The binder covers a largely helical surface on a lipopolysaccharide core biosynthesis glycosyltransferase from Pseudomonadota. Aromatic and aliphatic side chains lie exposed along this surface, with several arginines at its edge. The design is a 92-residue minibinder that meets the site mainly through its first helix, supported by its strands and a short acidic segment.

Target sequence: MKLSVIIIAKNEAAHILGCLESVAFADEFIVVDSGSTDNTVALARDFGAQVHVTPDWPGFGPQKNRALDLATGDWVLSIDADERVTPELALEIQAVLAAPQADAYEIARLSDFCGRLIRHSGWWPDYVLRLFKRGTARFTDAAVHERVVPERPPLRLKGHFLHYPYPDLAALINKVNRYSSDAAAMMHARGKRATVFSALGHGFWTFVRIYLIRRGFLDGRHGLVLAVTAAAGSFFRYAKLCFLSDSRK

Starting binder sequence: DEDYTVIPSDDFAKSILMAAFLQDLGDDLKHYRKILALYKKYEEAKAAGDKKGSAKLVKQMLDAYLAAFGDEEEEEYEFYFKDDLVYIKEKR

Modelled complex:
């Protein structure tokens, strides 16, 4: 069985080589780049990947389908440039390819935050469908929430990806600010209203959800920061909604 | 094979009560007082050893909270109430 690895990337020079090295057991490497200005393309080509640069960004699903359409292997592994296959997962994938029991497999992501692998706080487990027989699945056209849609139920692997979504707290806070603005705008467009007091209530409830319900307290000081950050995100979403509804009124 | 987060009903009930207080603080506290009355009944049921009644009352507290203050993003969980515990899982 031949395995094609597909990757989409933009400005991932810090991660792309580690990602490609972690999947070196594969037969084919395809990188579709959406206009990197750093060394991403050079590093990927030097590794031996087939790199295709596209100047446009059609969304996650369509961009991944561009990479999928270039694949020639019997099986496809979709991996993000900020992810790694562990040695255990590499062996498990090779065993699956030797004796497949499904057309598609889900793999959990174990994410790093500020040097800690986060096993609680709503981050773990995070199953994503990333290994599938070529021709049996495609990514959806959803620009924000890409998915593989298999014809038969997928099986789950025991191994996991390592995932590096946030190099520091500032990166997480910046994402929370953008997300809370987008969510507030969507809620406003739907006629939703909020007060500052309701924002406090939603923020407190989000802290309870992340820190207690999702057991964030088991992630030590990182879990406390994640829970406070999530609470702040919820508070700002509803506070932003409050002021959008009252704009110059 | 269901993955549940399990927390004490008392911690959950107190969290609902605090969230309701904050939500209603800028208003007449009508919803908060309703939920507080349920909490007091929950404490009485718990002290009497009525495990079935205390579990129902925590459920009633959550239902009242969500009816007054919930929104679509808060509906991603299923809750099961048994004895002195709350079992929580994500909806699929």
């Amino acid at each position: 069985m031949k395995l094609s690895v597909i990757i989409i990337a933009k400005n991932e020079a810090a991660h792309i080589l580690g990602c490609l090295e972690s999947v070196a057991f594969a037969d084919e490497f395809i990188v579709v780049d959406s206009g990197s200005t750093d060394n991403t393309v050079a590093l990927a080509r030097d590794f031996g990947a087939q790199v295709h640069v596209t100047p446009d960004w059609p969304g996650f699903g369509p961009q991944k389908n561009r990479a999928l359409d270039l694949a020639t292997g019997d099986w496809v592994l979709s991996i993000d440039a900020d992810e790694r296959v562990t040695p255990e997962l590499a062996l498990e994938i090779q065993a699956v390819l030797a004796a497949p029991q499904a057309d598609a497999y889900e793999i959990a992501r174990l994410s790093d935050f500020c040097g800690r692998l986060i096993r609680h706080s709503g981050w773990w487990p995070d199953y994503v469908l990333r290994l599938f027989k070529r021709g049996t699945a495609r990514f959806t056209d959803a620009a924000v929430h890409e998915r593989v849609v298999p014809e038969r139920p997928p099986l789950r692997l025991k191994g996991h990806f390592l995932h590096y979504p946030y190099p520091d707290l500032a990166a997480l806070i910046n994402k929370v600010n953008r997300y809370s603005s987008d969510a507030a705008a969507m809620m406003h467009a739907r006629g939703k209203r909020a007060t500052v007091f309701s924002a406090l209530g939603h923020g407190f409830w989000t802290f309870v959800r992340i820190y207690l319900i999702r057991r964030g307290f088991l992630d030590g000081r990182h879990g406390l920061v994640l829970a406070v950050t999530a609470a702040a995100g919820s508070f700002f979403r509803y506070a932003k909604l409050c002021f959008l509804s009252d704009s110059r009124k | 094979d269901e993955d549940y987060t399990v927390i004490p009903s008392d911690d959950f009930a107190k969290s609902i009560l605090m969230a309701a207080f904050l939500q209603d603080l800028g208003d007449d506290l009508k919803h908060y007082r309703k939920i507080l009355a349920l909490y007091k009944k929950y404490e009485e049921a718990k002290a009497a050893g009525d495990k079935k009644g205390s579990a129902k009352l925590v459920k009633q507290m959550l239902d009242a909270y969500l009816a007054a203050f919930g929104d679509e993003e808060e509906e991603e969980y299923e809750f099961y109430f048994k004895d002195d515990l709350v079992y929580i899982k994500e909806k699929r």

Each step makes one swap in the parent sequence, meaning the best binder so far. All structures, and all verdicts on binding, come from computation rather than measurement.

## Step 1: Leu22 to Tyr

Swapping Leu22 to Tyr in the binder's first helix is predicted to weaken binding. The leucine rests against target Leu200, Gly201 and Phe204. The variant cannot be placed reliably on the target, so its contacts are unknown, but a larger ring with a polar tip may fit this nonpolar patch poorly. Leu22 stays.

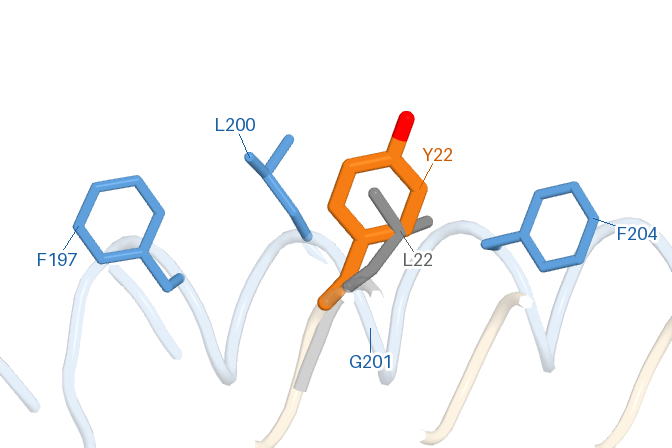
Leu22 to Tyr, with the old side chain in gray, the new one in orange, and target Phe197, Leu200, Gly201 and Phe204 in blue. These views use one predicted model apiece and draw its polar contacts as dashes; only those that persist from model to model count as bonds in the text.

## Step 2: Ile16 to Tyr

With Ile16 to Tyr, in the same helix, the modelled interaction gets weaker. Isoleucine makes a hydrophobic contact with target Trp205, whereas the tyrosine variant yields no dependable binding arrangement. Crowding beside the tryptophan is one possible cause, and the swap is dropped.

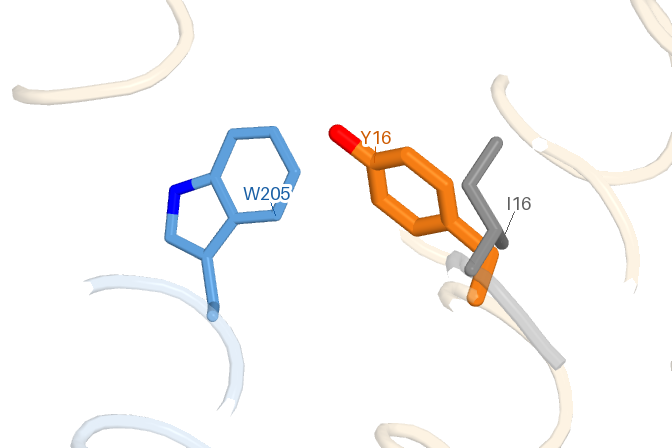
Ile16 to Tyr beside target Trp205.

## Step 3: Asp71 to Glu

Asp71 to Glu, in a binder loop, leaves predicted binding about the same. The longer glutamate keeps the hydrogen bond to target Tyr238, lies against that residue and His202, and forms a salt bridge with Lys192. These added contacts bring no evident benefit, so the parent sequence is unchanged.

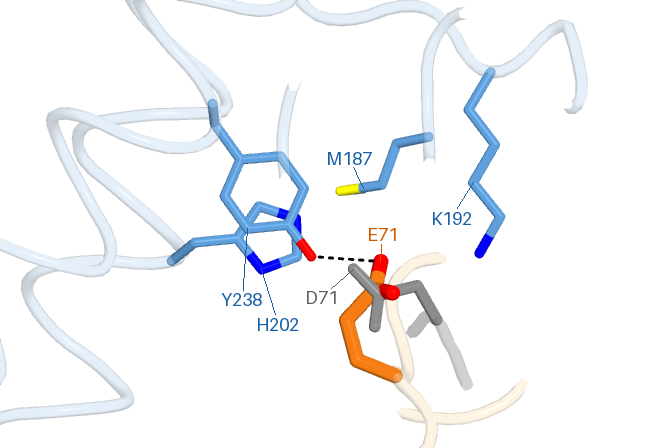
Asp71 to Glu among target Met187, Lys192, His202 and Tyr238.

## Step 4: Gln23 to His

Changing Gln23 to His in the first helix is predicted to strengthen binding greatly. Both side chains sit against target Ser198, Gly201 and His202, and glutamine's hydrogen bond to His202 is lost, so the contacts alone do not explain the gain. The compact, flat ring may fit better over the space left by the glycine's lack of a side chain. His23 enters the parent sequence.

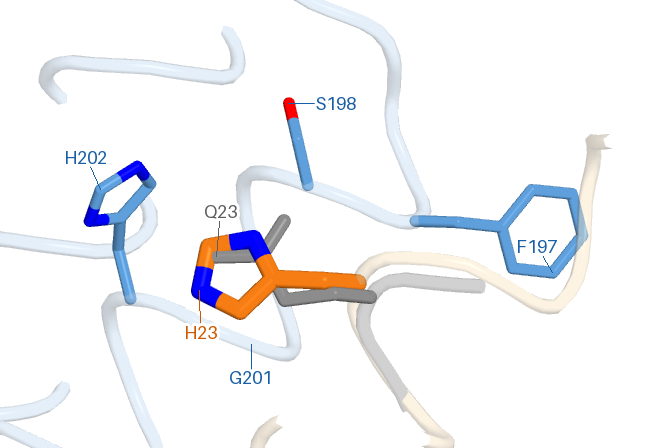
Gln23 to His with target Phe197, Ser198, Gly201 and His202.

## Step 5: Glu74 to Asp

Glu74 to Asp, in the binder's fourth helix, makes the modelled interaction stronger. Aspartate preserves the hydrogen bond to target Trp205 and adds a salt bridge with Arg209. The shorter side chain appears to hold its carboxylate where it can serve both partners, and Asp74 is carried forward.

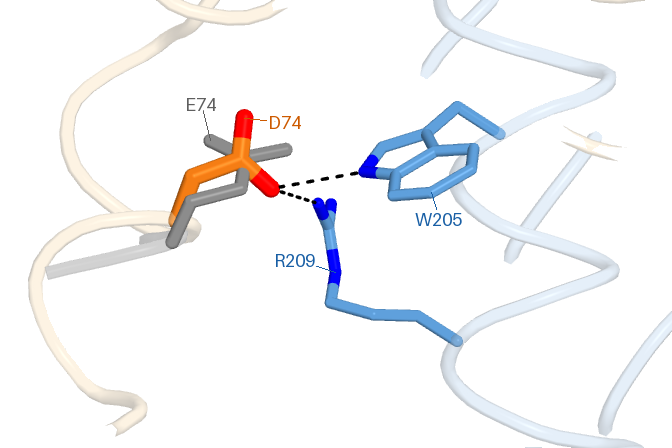
Glu74 to Asp next to target Trp205 and Arg209.

## Step 6: Ile88 to Leu

On the binder's third strand, Ile88 to Leu is predicted to weaken binding. Either residue touches target Ile213, so no lost contact accounts for the result. Isoleucine branches close to the backbone, which generally suits strands and may give a closer fit here. The parent sequence keeps Ile88.

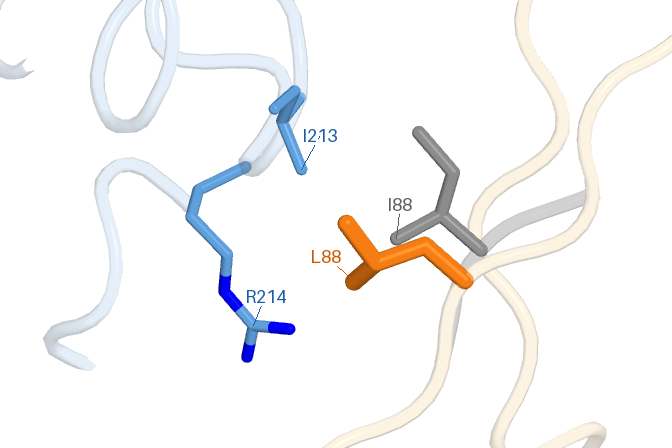
Ile88 to Leu near target Ile213 and Arg214.

## Step 7: His23 to Ser

After the swap of His23 to Ser, the modelled interaction is weaker. Histidine lies firmly against target Ser198, Gly201 and His202, while serine only grazes these residues and Phe197. Serine is probably too small to cover the patch, and a new salt bridge between binder Asp71 and target Arg237 does not make up the difference. His23 remains.

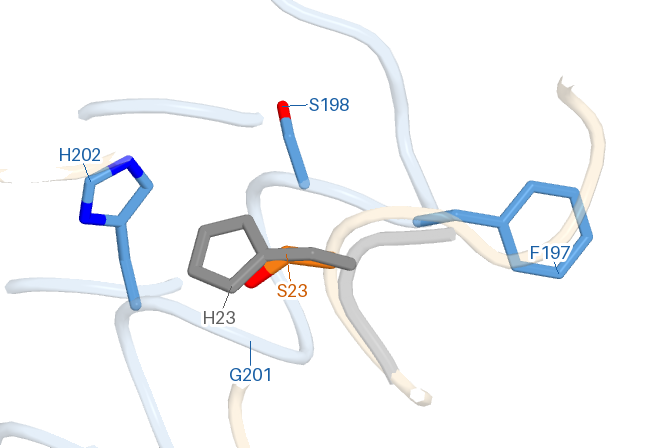
His23 to Ser facing target Phe197, Ser198, Gly201 and His202.

## Step 8: Leu62 to Asp

Leu62 to Asp, in the binder's third helix, is predicted to weaken binding sharply. A nonpolar contact with target Trp205 gives way to a salt bridge with Arg209, and the binder shifts on the target. Binder Thr5 loses its hydrogen bond to the backbone of target Ile213, Glu73 its salt bridge to target Arg209, and Asp74 its hydrogen bond to target Trp205.

Binder Ser15, Tyr77 and Phe79 gain contacts with target Phe204, Val144 and Glu106, respectively, but these do not compensate. A charge here seems to disrupt the surrounding polar network, and the swap is discarded.

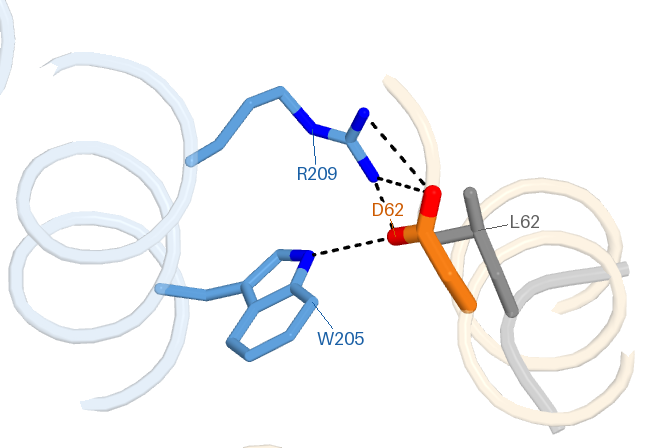
Leu62 to Asp with target Trp205 and Arg209, the old binder superimposed on the new pose.

## Step 9: Leu22 to His

With Leu22 to His, the modelled interaction becomes much weaker. In the parent sequence the leucine touches target Leu200 and Phe204, but histidine retains only Leu200. Together with the tyrosine result, this suggests that the patch prefers an aliphatic side chain to a ring bearing polar atoms. Leu22 is retained.

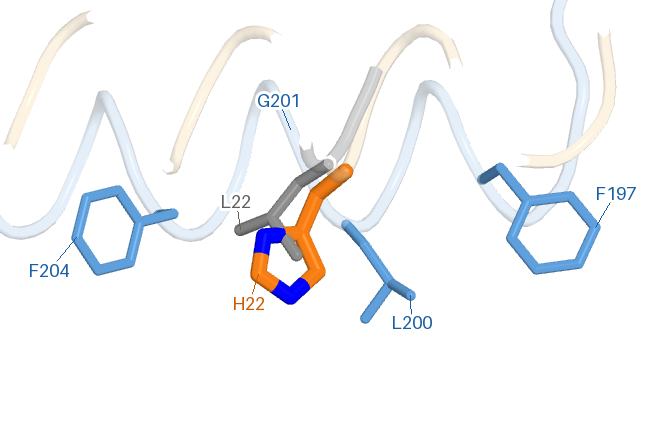
Leu22 to His alongside target Phe197, Leu200, Gly201 and Phe204.

## Step 10: Ile7 to Met

Swapping Ile7 to Met in the first strand has little effect on predicted binding. Isoleucine contacts target Leu212 and Ile213, while methionine reaches only Leu212. The position seems to tolerate a different hydrophobic shape, but without a gain Ile7 stays.

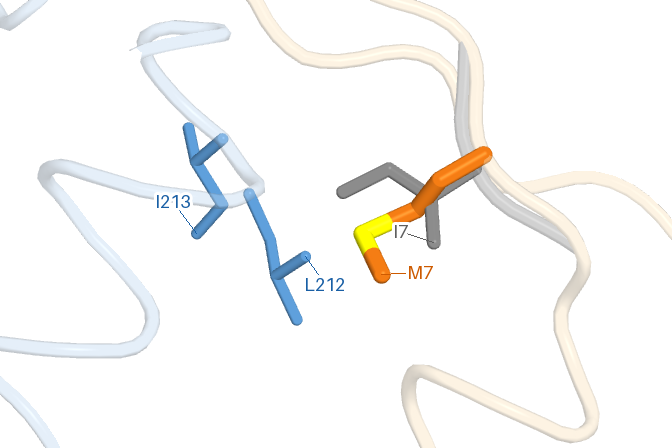
Ile7 to Met beside target Leu212 and Ile213.

## Step 11: Ser15 to Leu

In the first helix, Ser15 to Leu is predicted to strengthen binding. Serine meets only target Val208, whereas leucine spans Val208 and Phe204. Replacing a small polar group with a larger hydrocarbon probably buries more of this hydrophobic surface. Leu15 joins the parent sequence.

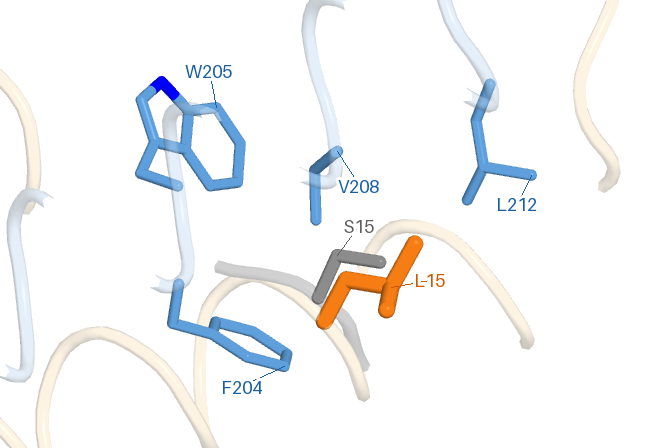
Ser15 to Leu with target Phe204, Trp205, Val208 and Leu212.

## Step 12: Glu90 to Arg

Glu90 to Arg, on the third strand, leaves the modelled interaction essentially unchanged. The swap removes a salt bridge with target Arg214 and puts two positive charges close together. The salt bridge therefore seems to contribute little, perhaps because water screens the charges. Glu90 is kept.

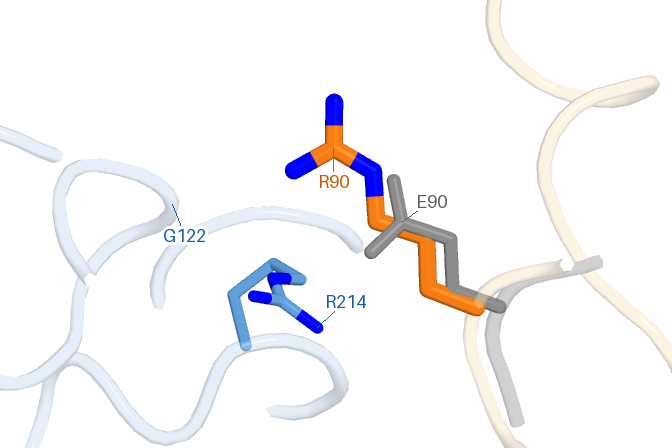
Glu90 to Arg near target Gly122 and Arg214.

## Step 13: Leu62 to Val

With Leu62 to Val, predicted binding holds roughly steady. Leucine only brushes target Trp205 in the current parent sequence, and valine makes no consistent contact with the target. This suggests that the earlier penalty for aspartate arises from its charge more than from the loss of leucine. The swap is not adopted.

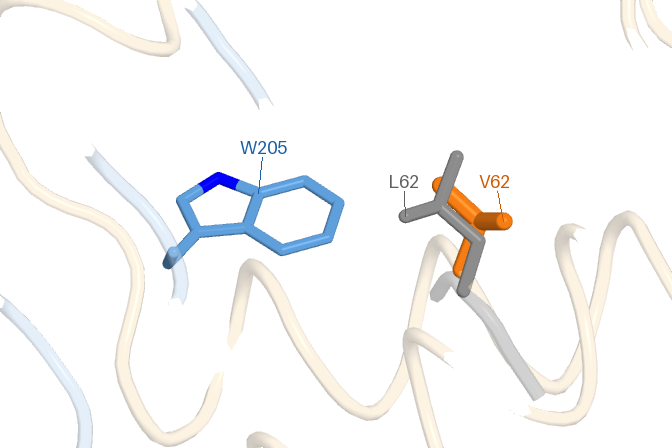
Leu62 to Val and target Trp205.

## Step 14: His23 to Tyr

Changing His23 to Tyr makes the modelled interaction weaker. Tyrosine keeps the contacts with target Ser198, Gly201 and His202 and adds a hydrogen bond to His202, so the contacts offer no direct explanation. Glutamine also makes such a bond and ranks below histidine, which suggests that size and shape matter more here. His23 stays in place.

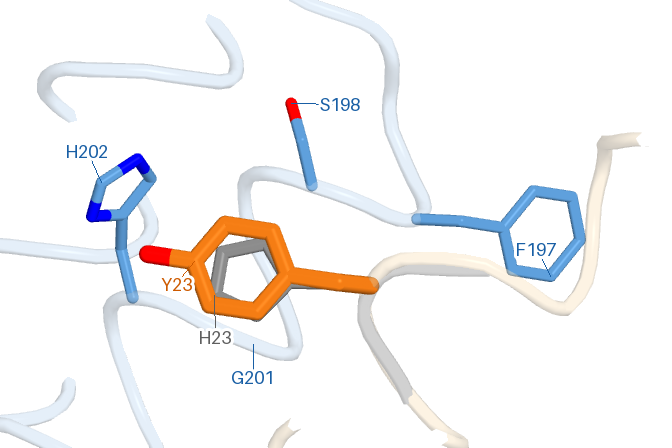
His23 to Tyr against target Phe197, Ser198, Gly201 and His202.

## Step 15: Glu90 to Leu

Glu90 to Leu makes no appreciable difference to predicted binding. Leucine leans on target Arg214 in place of the salt bridge. Acidic, basic and nonpolar residues thus fare alike at this position, and the parent sequence stands.

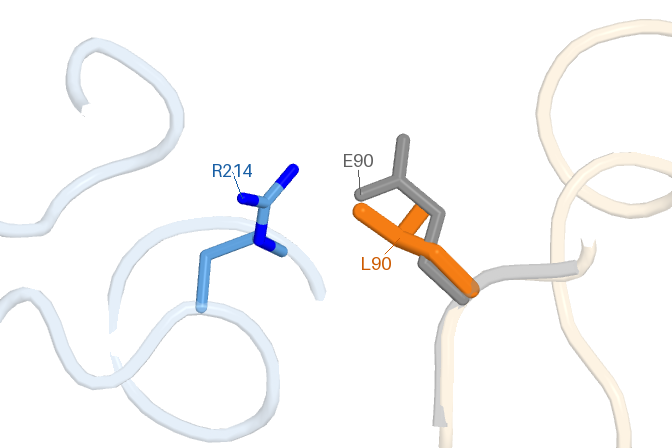
Glu90 to Leu next to target Arg214.

## The resulting design and its interface

The best design carries Ser15 to Leu, Gln23 to His and Glu74 to Asp, and is predicted to bind far more strongly than the starting sequence, with a confidently modelled interface.

Final binder sequence: DEDYTVIPSDDFAKLILMAAFLHDLGDDLKHYRKILALYKKYEEAKAAGDKKGSAKLVKQMLDAYLAAFGDEEDEEYEFYFKDDLVYIKEKR

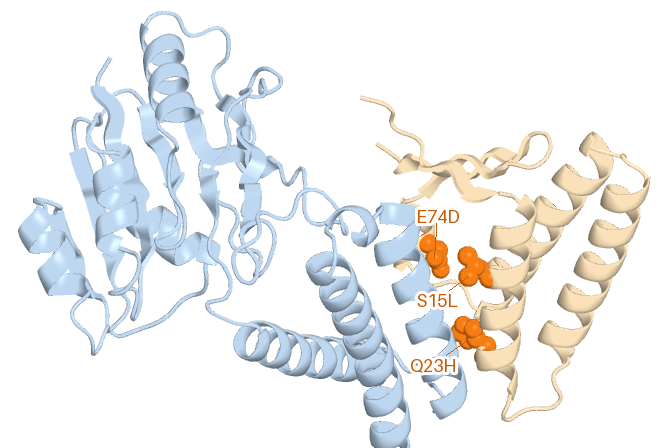
The whole final complex, with the target in pale blue, the binder in pale orange, and the side chains that differ from the start as orange spheres.

The predictions favor a binder helix that lays a hydrophobic face along target Phe197, Leu200, Phe204, Trp205 and Val208. Aliphatic residues are preferred at binder positions 15, 16 and 22, with Phe12, Met18, Ala19 and Leu25 completing the face, although these are not varied. At position 23, over target Gly201, histidine does better than glutamine, the smaller serine or the larger tyrosine.

Beside this helix, binder Asp71, Glu73 and Asp74 gather around target Arg209, and the shorter acid is favored at position 74, where it also hydrogen-bonds to target Trp205. The strands hold target Ile213 through binder Thr5, Tyr77 and Ile88, the last preferred to leucine. Position 90 is permissive, and positions 7 and 62 accept the nonpolar alternatives tried. The predictions argue against tyrosine at position 16, polar rings at 22 and a negative charge at 62, and against valuing an added hydrogen bond or salt bridge without regard to the fit around it.